# Reading a minibinder interface on the 4'-phosphopantetheinyl transferase Sfp

Target, Sfp from Flavobacteriaceae: MTAVYYTKCEQLPSHSFEKGVSLLPKKMQERLRKYTRWQDAHSFLYGKLLLKEAISQFGYNESLECLQKNKYGKPYFVNSDFGFNISHSGEYIVCAISTDEKQNLGIDIEEIKPLIMEGFKKVFSIEEKKQIKTYDNFYTFWTRKEAIVKADGRGLYIPLNTINTLSLSVMLENKKYNLYPVDIDENYIIYMATSISLEKDIQCFYQQPIQCIH

Starting minibinder: MRTYTSGDYWDDTEPTDDPPDPDAHETAVLLEDDPDDPLSTWRMTDDDGNEREATFFEDRGKVRLLE

Predicted structure:
């Protein structure tokens, strides 16, 4: 089973925000308090609580207290029966969760915005550049590359220009990744990446903004 | 001094002016910047303390390794 949970990242009243923070493990509370921008603090909070809800709805009970990080900082649970990955852009937090792909699951969301595309031409292959006519096209290839990097789990160690995403079946070094579009909002590009082939449509579940008020 | 960590990457947050967290697995520190060029040069330090210079680019406050 593979699903995407999503929620809207709205600024909370201080009381509701503090209640939400109190639900996190103390180490996560300490990290959250270091953010200077309210947007970063809220996206961190929403991401962790969305993950907690997704785990519960998948029928599991792993606690955020048990989250570990791999050598490159990717969050995971030791000996879990599911994989997950989280991304944020604009108004949305998304959480991919899968019992079929336990290790190489990645998701990326990007708000479609105007930008000066000339500066980013080195990111893309010659063939990809030929397909980039609009901001939608740009974020399509960008989001595909990021989803694969997240699925790989090495993060900052993977140069985006080494990944060619013209096809939805992509090689990174000696490993094959599969890309799946996720449709939530027409102003956003979303892709999920797995190392296995998924045979079913990916279900998306809207989660109401955090119910941590009470 | 702009700093970017593996934690910032996975948490989808922007670079900061704070010194790198000594417990961070991977860090990058801005070396050269040109406001007219989305490309910049950063020094990456891995978990073992190995350093290299790398080219990054920035999109809306997110920085990503180019090469």

The site on the target includes basic residues such as R31 and R37, a stretch from K69 to P75, and helices bearing F120, V123, W142, E146 and K150. A target loop adds L156 and Y157. The binder meets this surface with its first helix, several loops and its strands.

All structures and binding effects here are computed, not measured. Each trial makes one substitution in the working design, the best variant so far, and is compared with it.

## 1. Position 10

What does W to N at position 10 do? It is predicted to diminish binding greatly and is dropped. In the binder's first helix, W10 hydrogen-bonds to the backbone of target Y72 and lies against target G73, K74, P75, K150, G153 and G155. The variant cannot be placed reliably, perhaps because a small amide cannot cover the surface that the indole does.

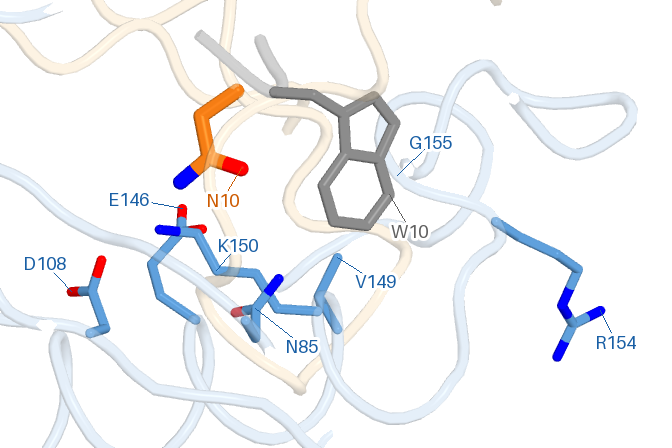
W to N at position 10, overlaid on the earlier pose, with the old side chain gray, the new one orange and target residues including K150 and G155 blue. Only one of the repeated predictions is pictured each time, with dashes for its possible hydrogen bonds; the text goes by what most predictions agree on, which may be fewer bonds.

## 2. Position 66

How does L to I at position 66 fare? It comes out ahead in the prediction and enters the working design. On the binder's fifth strand, leucine touches target V123, whereas isoleucine also reaches target K122, W142 and L160. Branching nearer the backbone may fit this largely hydrophobic patch better.

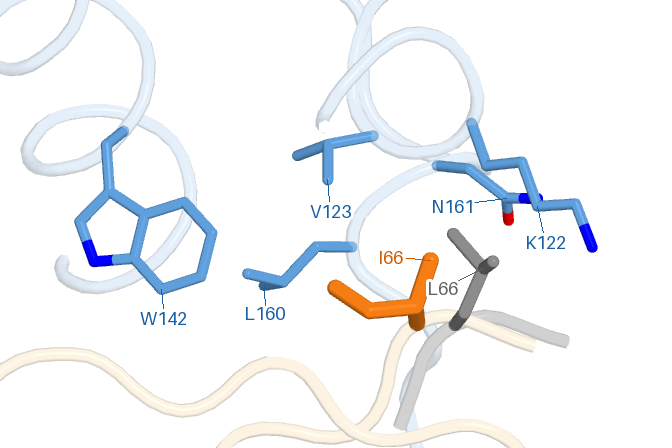
L to I at position 66, with target K122, V123, W142 and L160.

## 3. Position 26

What follows from E to I at position 26? It is predicted to boost binding and is kept. In the working design, this loop glutamate only grazes target Y157, while isoleucine rests against both Y72 and Y157 of the target. A nonpolar side chain probably suits these rings better than a carboxylate.

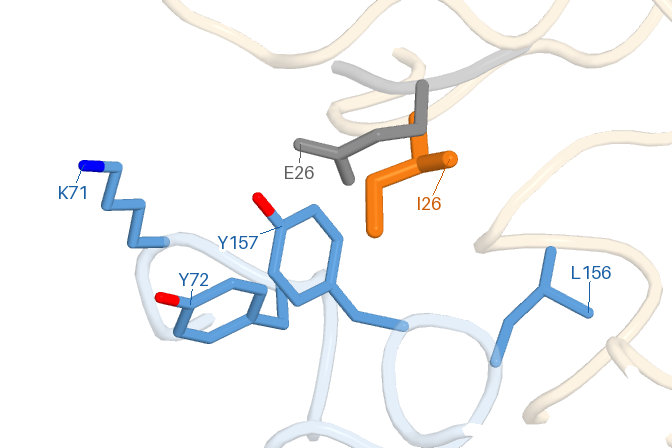
E to I at position 26, with target Y72, L156 and Y157.

## 4. Position 7

Does G to E at position 7 matter? It is predicted to be roughly neutral, so glycine stays. The helix glycine's backbone hydrogen bond to target R31 gives way to a salt bridge with target K69, and the two polar contacts may be worth about the same.

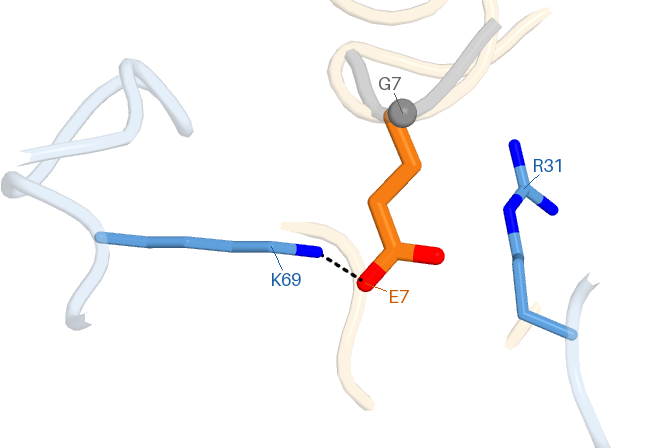
G to E at position 7, with target R31 and K69.

## 5. Position 14

What happens with E to S at position 14? It is computed to be highly unfavorable and is set aside. From a binder loop, E14 lies along target R37 and forms a salt bridge with it. Short, uncharged serine cannot make that ion pair, which may be why the variant has no dependable docked position.

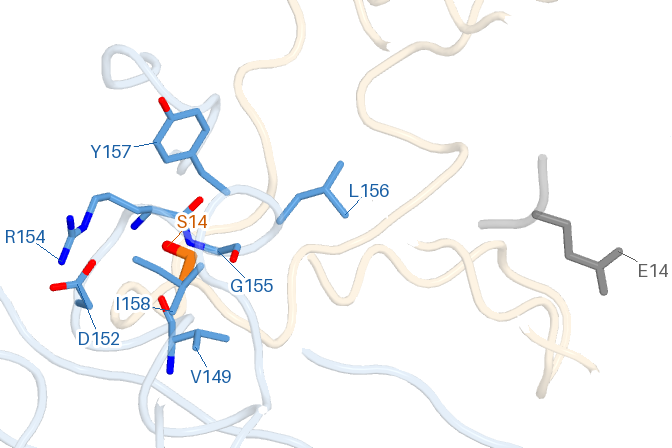
E to S at position 14, overlaid on the earlier pose, with target R154, L156 and Y157.

## 6. Position 57

How does F to V at position 57 compare? It is superior by the score and is carried forward. On the binder's fourth strand, phenylalanine contacts target F120 in the working design, but valine meets target F120, V123 and W142. The compact side chain seems to settle more fully among them.

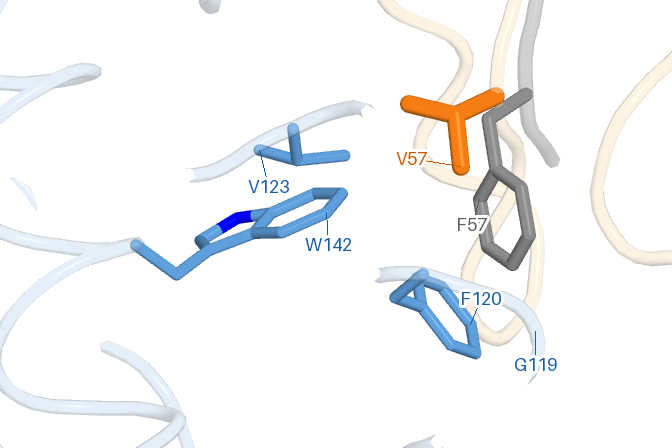
F to V at position 57, with target F120, V123 and W142.

## 7. Position 59

What comes of D to F at position 59? The prediction is about level, and aspartate remains. On the binder's fourth strand, D59 touches target F120 and W142 and hydrogen-bonds to target Y139. Phenylalanine lies against all of these, plus target E110 and F138, but cannot make the hydrogen bond. The wider contact may only offset what is lost.

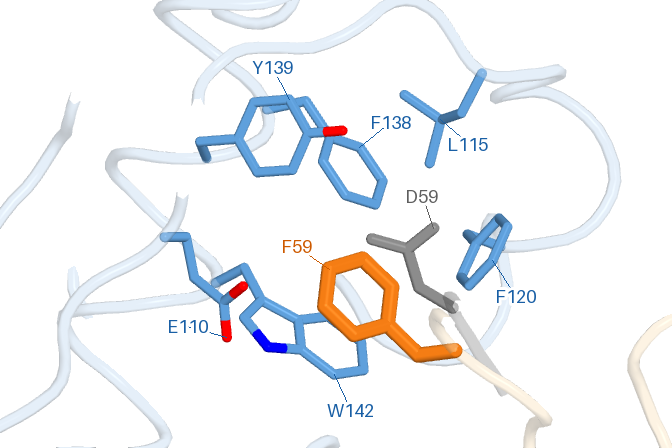
D to F at position 59, with target E110, F120, F138, Y139 and W142.

## 8. Position 18

What is the effect of D to T at position 18? Predicted binding hardly moves, and the substitution is not kept. The loop aspartate only brushes target K34, and threonine makes no lasting contact, which suggests a position at the edge of the interface.

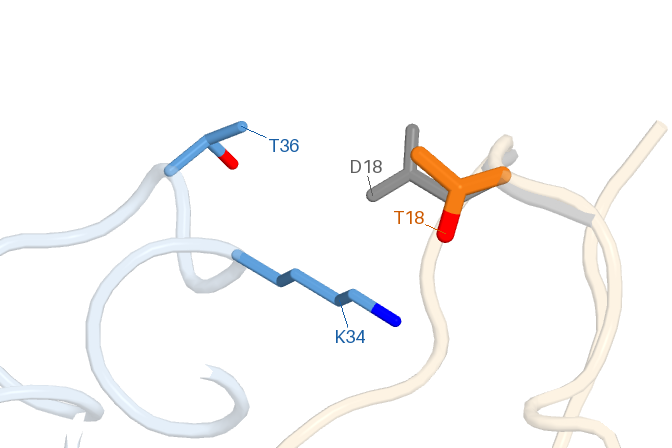
D to T at position 18, with target K34 and T36.

## 9. Position 38

Where does P to S at position 38 rank? It comes out behind in the prediction, so proline stays. Both residues touch target G119 and F120, so their own contacts do not explain the result. Proline may steady this binder loop, and without it binder I26 loses target L156 and binder D59 loses target W142.

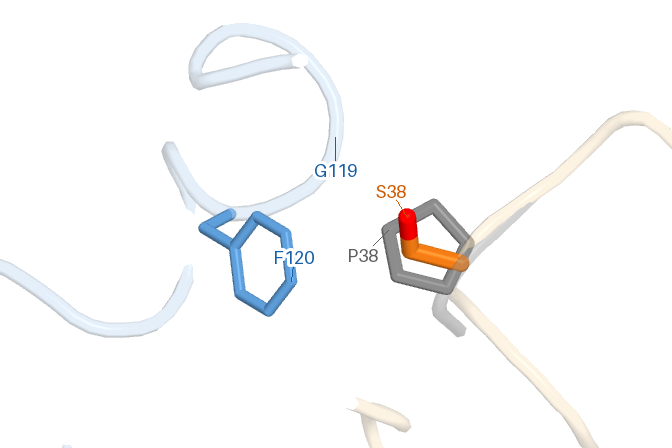
P to S at position 38, with target G119 and F120.

## 10. Position 25

Does H to S at position 25 make a difference? It is computed to be about neutral, leaving the working design unchanged. The loop histidine hydrogen-bonds to the backbone of target N70 and lies along target K71, Y72 and G73. Serine still touches target Y72 and bonds to the target backbone at K71 and Y72, which plausibly compensates.

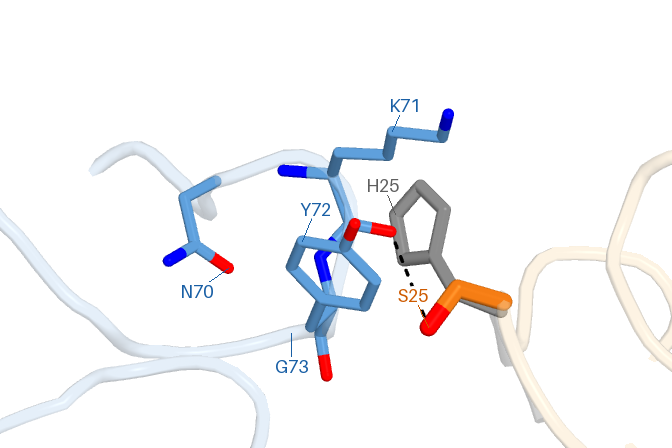
H to S at position 25, with target N70, K71, Y72 and G73.

## 11. Position 10

What about W to L at position 10? It is far inferior by the score and is discarded. Leucine keeps much of the packing at this helix position, but lacks the indole's hydrogen bond to the backbone of target Y72 and its contact with target P75. Together with the asparagine result, this suggests that neither a polar nor a hydrophobic group alone can replace a broad ring carrying a hydrogen-bond donor.

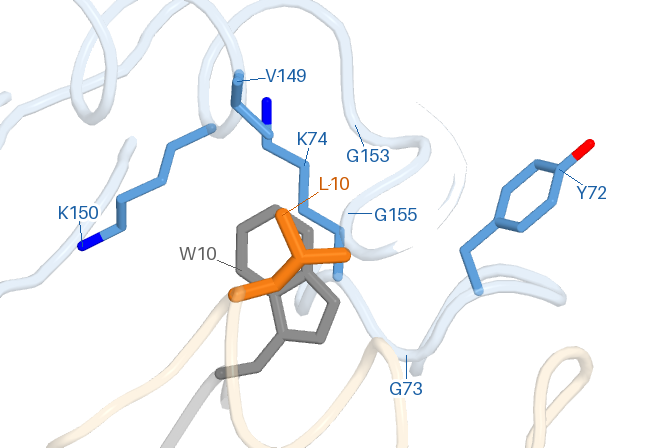
W to L at position 10, with target Y72, G73, K74 and K150.

## 12. Position 65

How does L to W at position 65 turn out? It is predicted to be deleterious, and leucine is retained. On the binder's fifth strand, both residues form a backbone hydrogen bond with target L160 and touch target Y157 and P159. Tryptophan trades target L156 for I158. Its bulk may shift the binder, as binder H25, I26 and D59 also lose contacts.

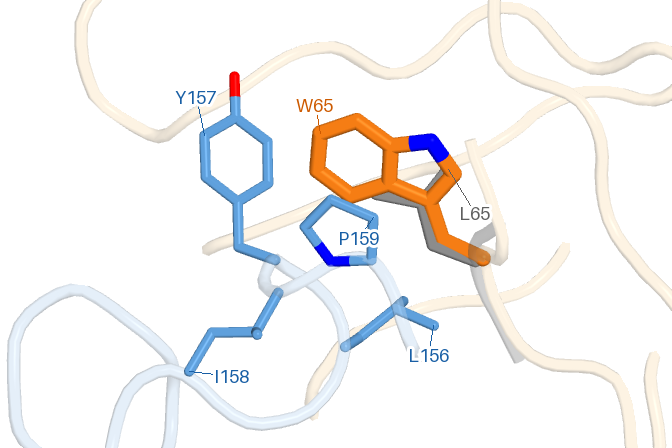
L to W at position 65, with target L156, Y157, I158 and P159.

## 13. Position 9

What does Y to I at position 9 bring? It falls far behind in the prediction and is dropped. From the binder's first helix, Y9 hydrogen-bonds to target E146 and rests on target K150, G155 and L156. The variant's placement is uncertain, possibly because isoleucine has neither the reach nor the hydroxyl to engage that glutamate.

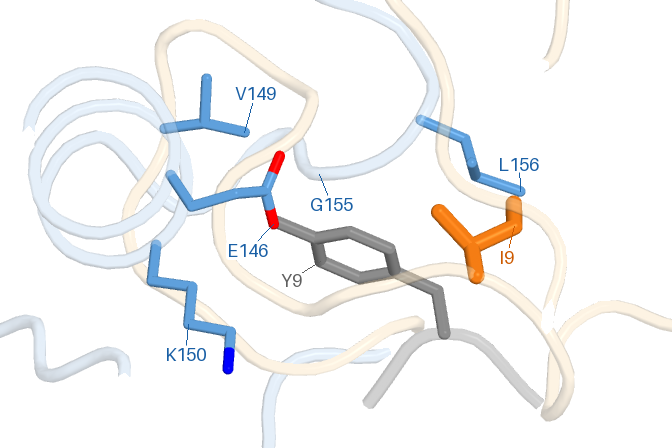
Y to I at position 9, overlaid on the earlier pose, with target E146, K150, G155 and L156.

## 14. Position 47

How does the design respond to D to P at position 47? The substitution is predicted to be beneficial and joins the working design. The loop aspartate scarcely reaches target K71, whereas proline sits against target K71 and Y72. Neighboring binder D48 gains a salt bridge with target K71, so proline may help both by packing and by shaping the loop.

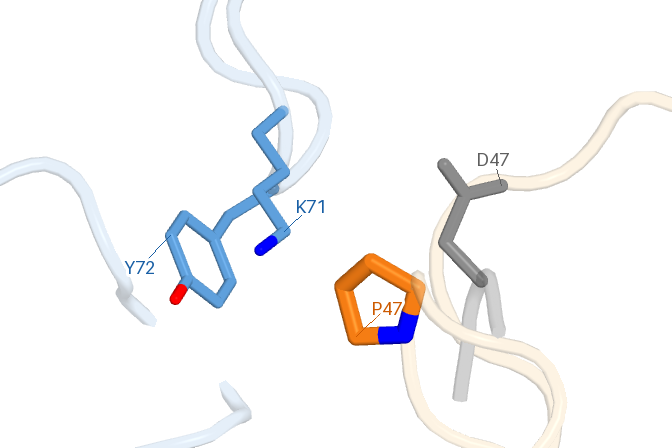
D to P at position 47, with target K71 and Y72.

## 15. Position 25

What does H to S at position 25 do with binder P47 in place? The prediction again shows little change, and histidine stays. Serine gives up contact with target K69 and G73 but still touches target Y72, and the hydrogen bond moves along the target backbone from N70 to K71. This stretch appears to accept either arrangement.

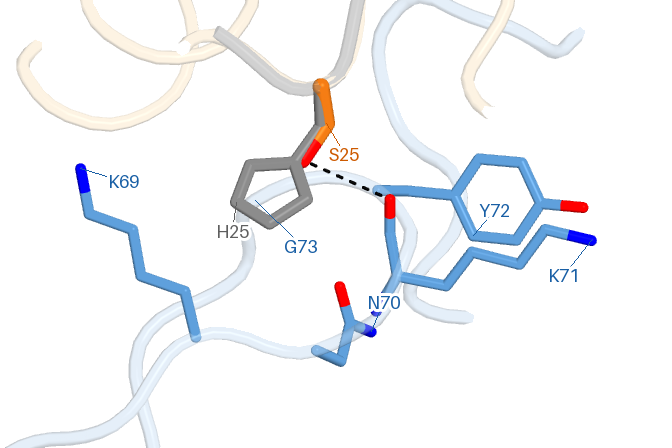
H to S at position 25, with target K69, N70, K71, Y72 and G73.

## 16. Position 9

What results from Y to N at position 9? It is predicted to diminish binding sharply, so tyrosine remains. Asparagine holds no stable contact, losing the hydrogen bond to target E146 and the packing against target K150, G155 and L156. In the same helix, binder G7, D8 and D11 lose their links to target R31. Since isoleucine also ranks far lower, the position probably needs tyrosine's long ring, its hydroxyl or both.

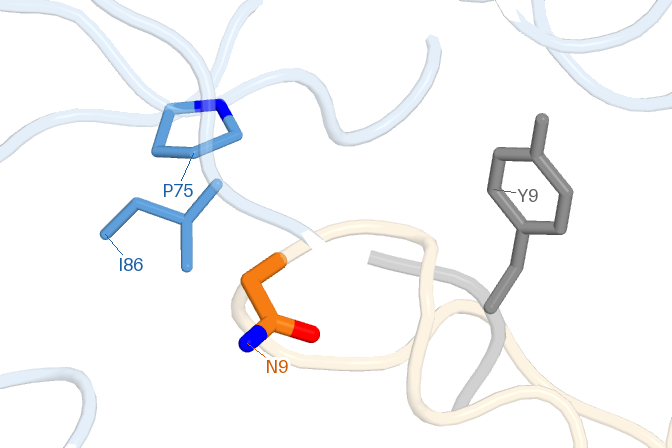
Y to N at position 9, with the old binder overlaid on the new pose and target P75 and I86 drawn.

## The resulting design

The best design overall: MRTYTSGDYWDDTEPTDDPPDPDAHITAVLLEDDPDDPLSTWRMTDPDGNEREATFVEDRGKVRLIE

It carries E to I at position 26, D to P at position 47, F to V at position 57 and L to I at position 66. It comes out far ahead of the start in the prediction, and its interface is modelled with confidence.

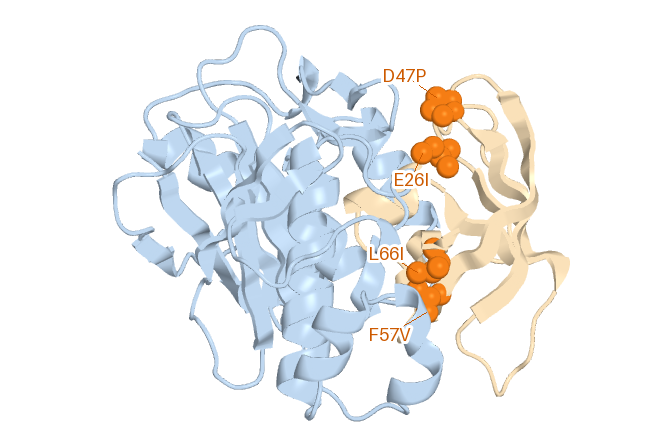
The whole final complex, with the target pale blue, the binder pale orange and the side chains that differ from the start as orange spheres.

## What this target wants from a binder

The predictions favor an interface anchored by binder Y9, W10 and E14. Tyrosine reaches target E146, tryptophan spreads over the surface around target G73 and G155 while bonding to the backbone of target Y72, and glutamate pairs with target R37.

Around these anchors, they favor modest nonpolar side chains: isoleucine at 26 against target Y157, valine at 57 and isoleucine at 66 near target V123, and leucine at 65 beside target P159. Proline is preferred at loop positions 38 and 47. Binder positions 7, 18, 25 and 59 tolerate the alternatives tried, without clear gain.

The predictions argue against smaller replacements for the aromatic anchors, and against serine at 14 or 38. They also give no reason to add bulk for its own sake: phenylalanine at 59 is computed to be about neutral, and tryptophan at 65 unfavorable.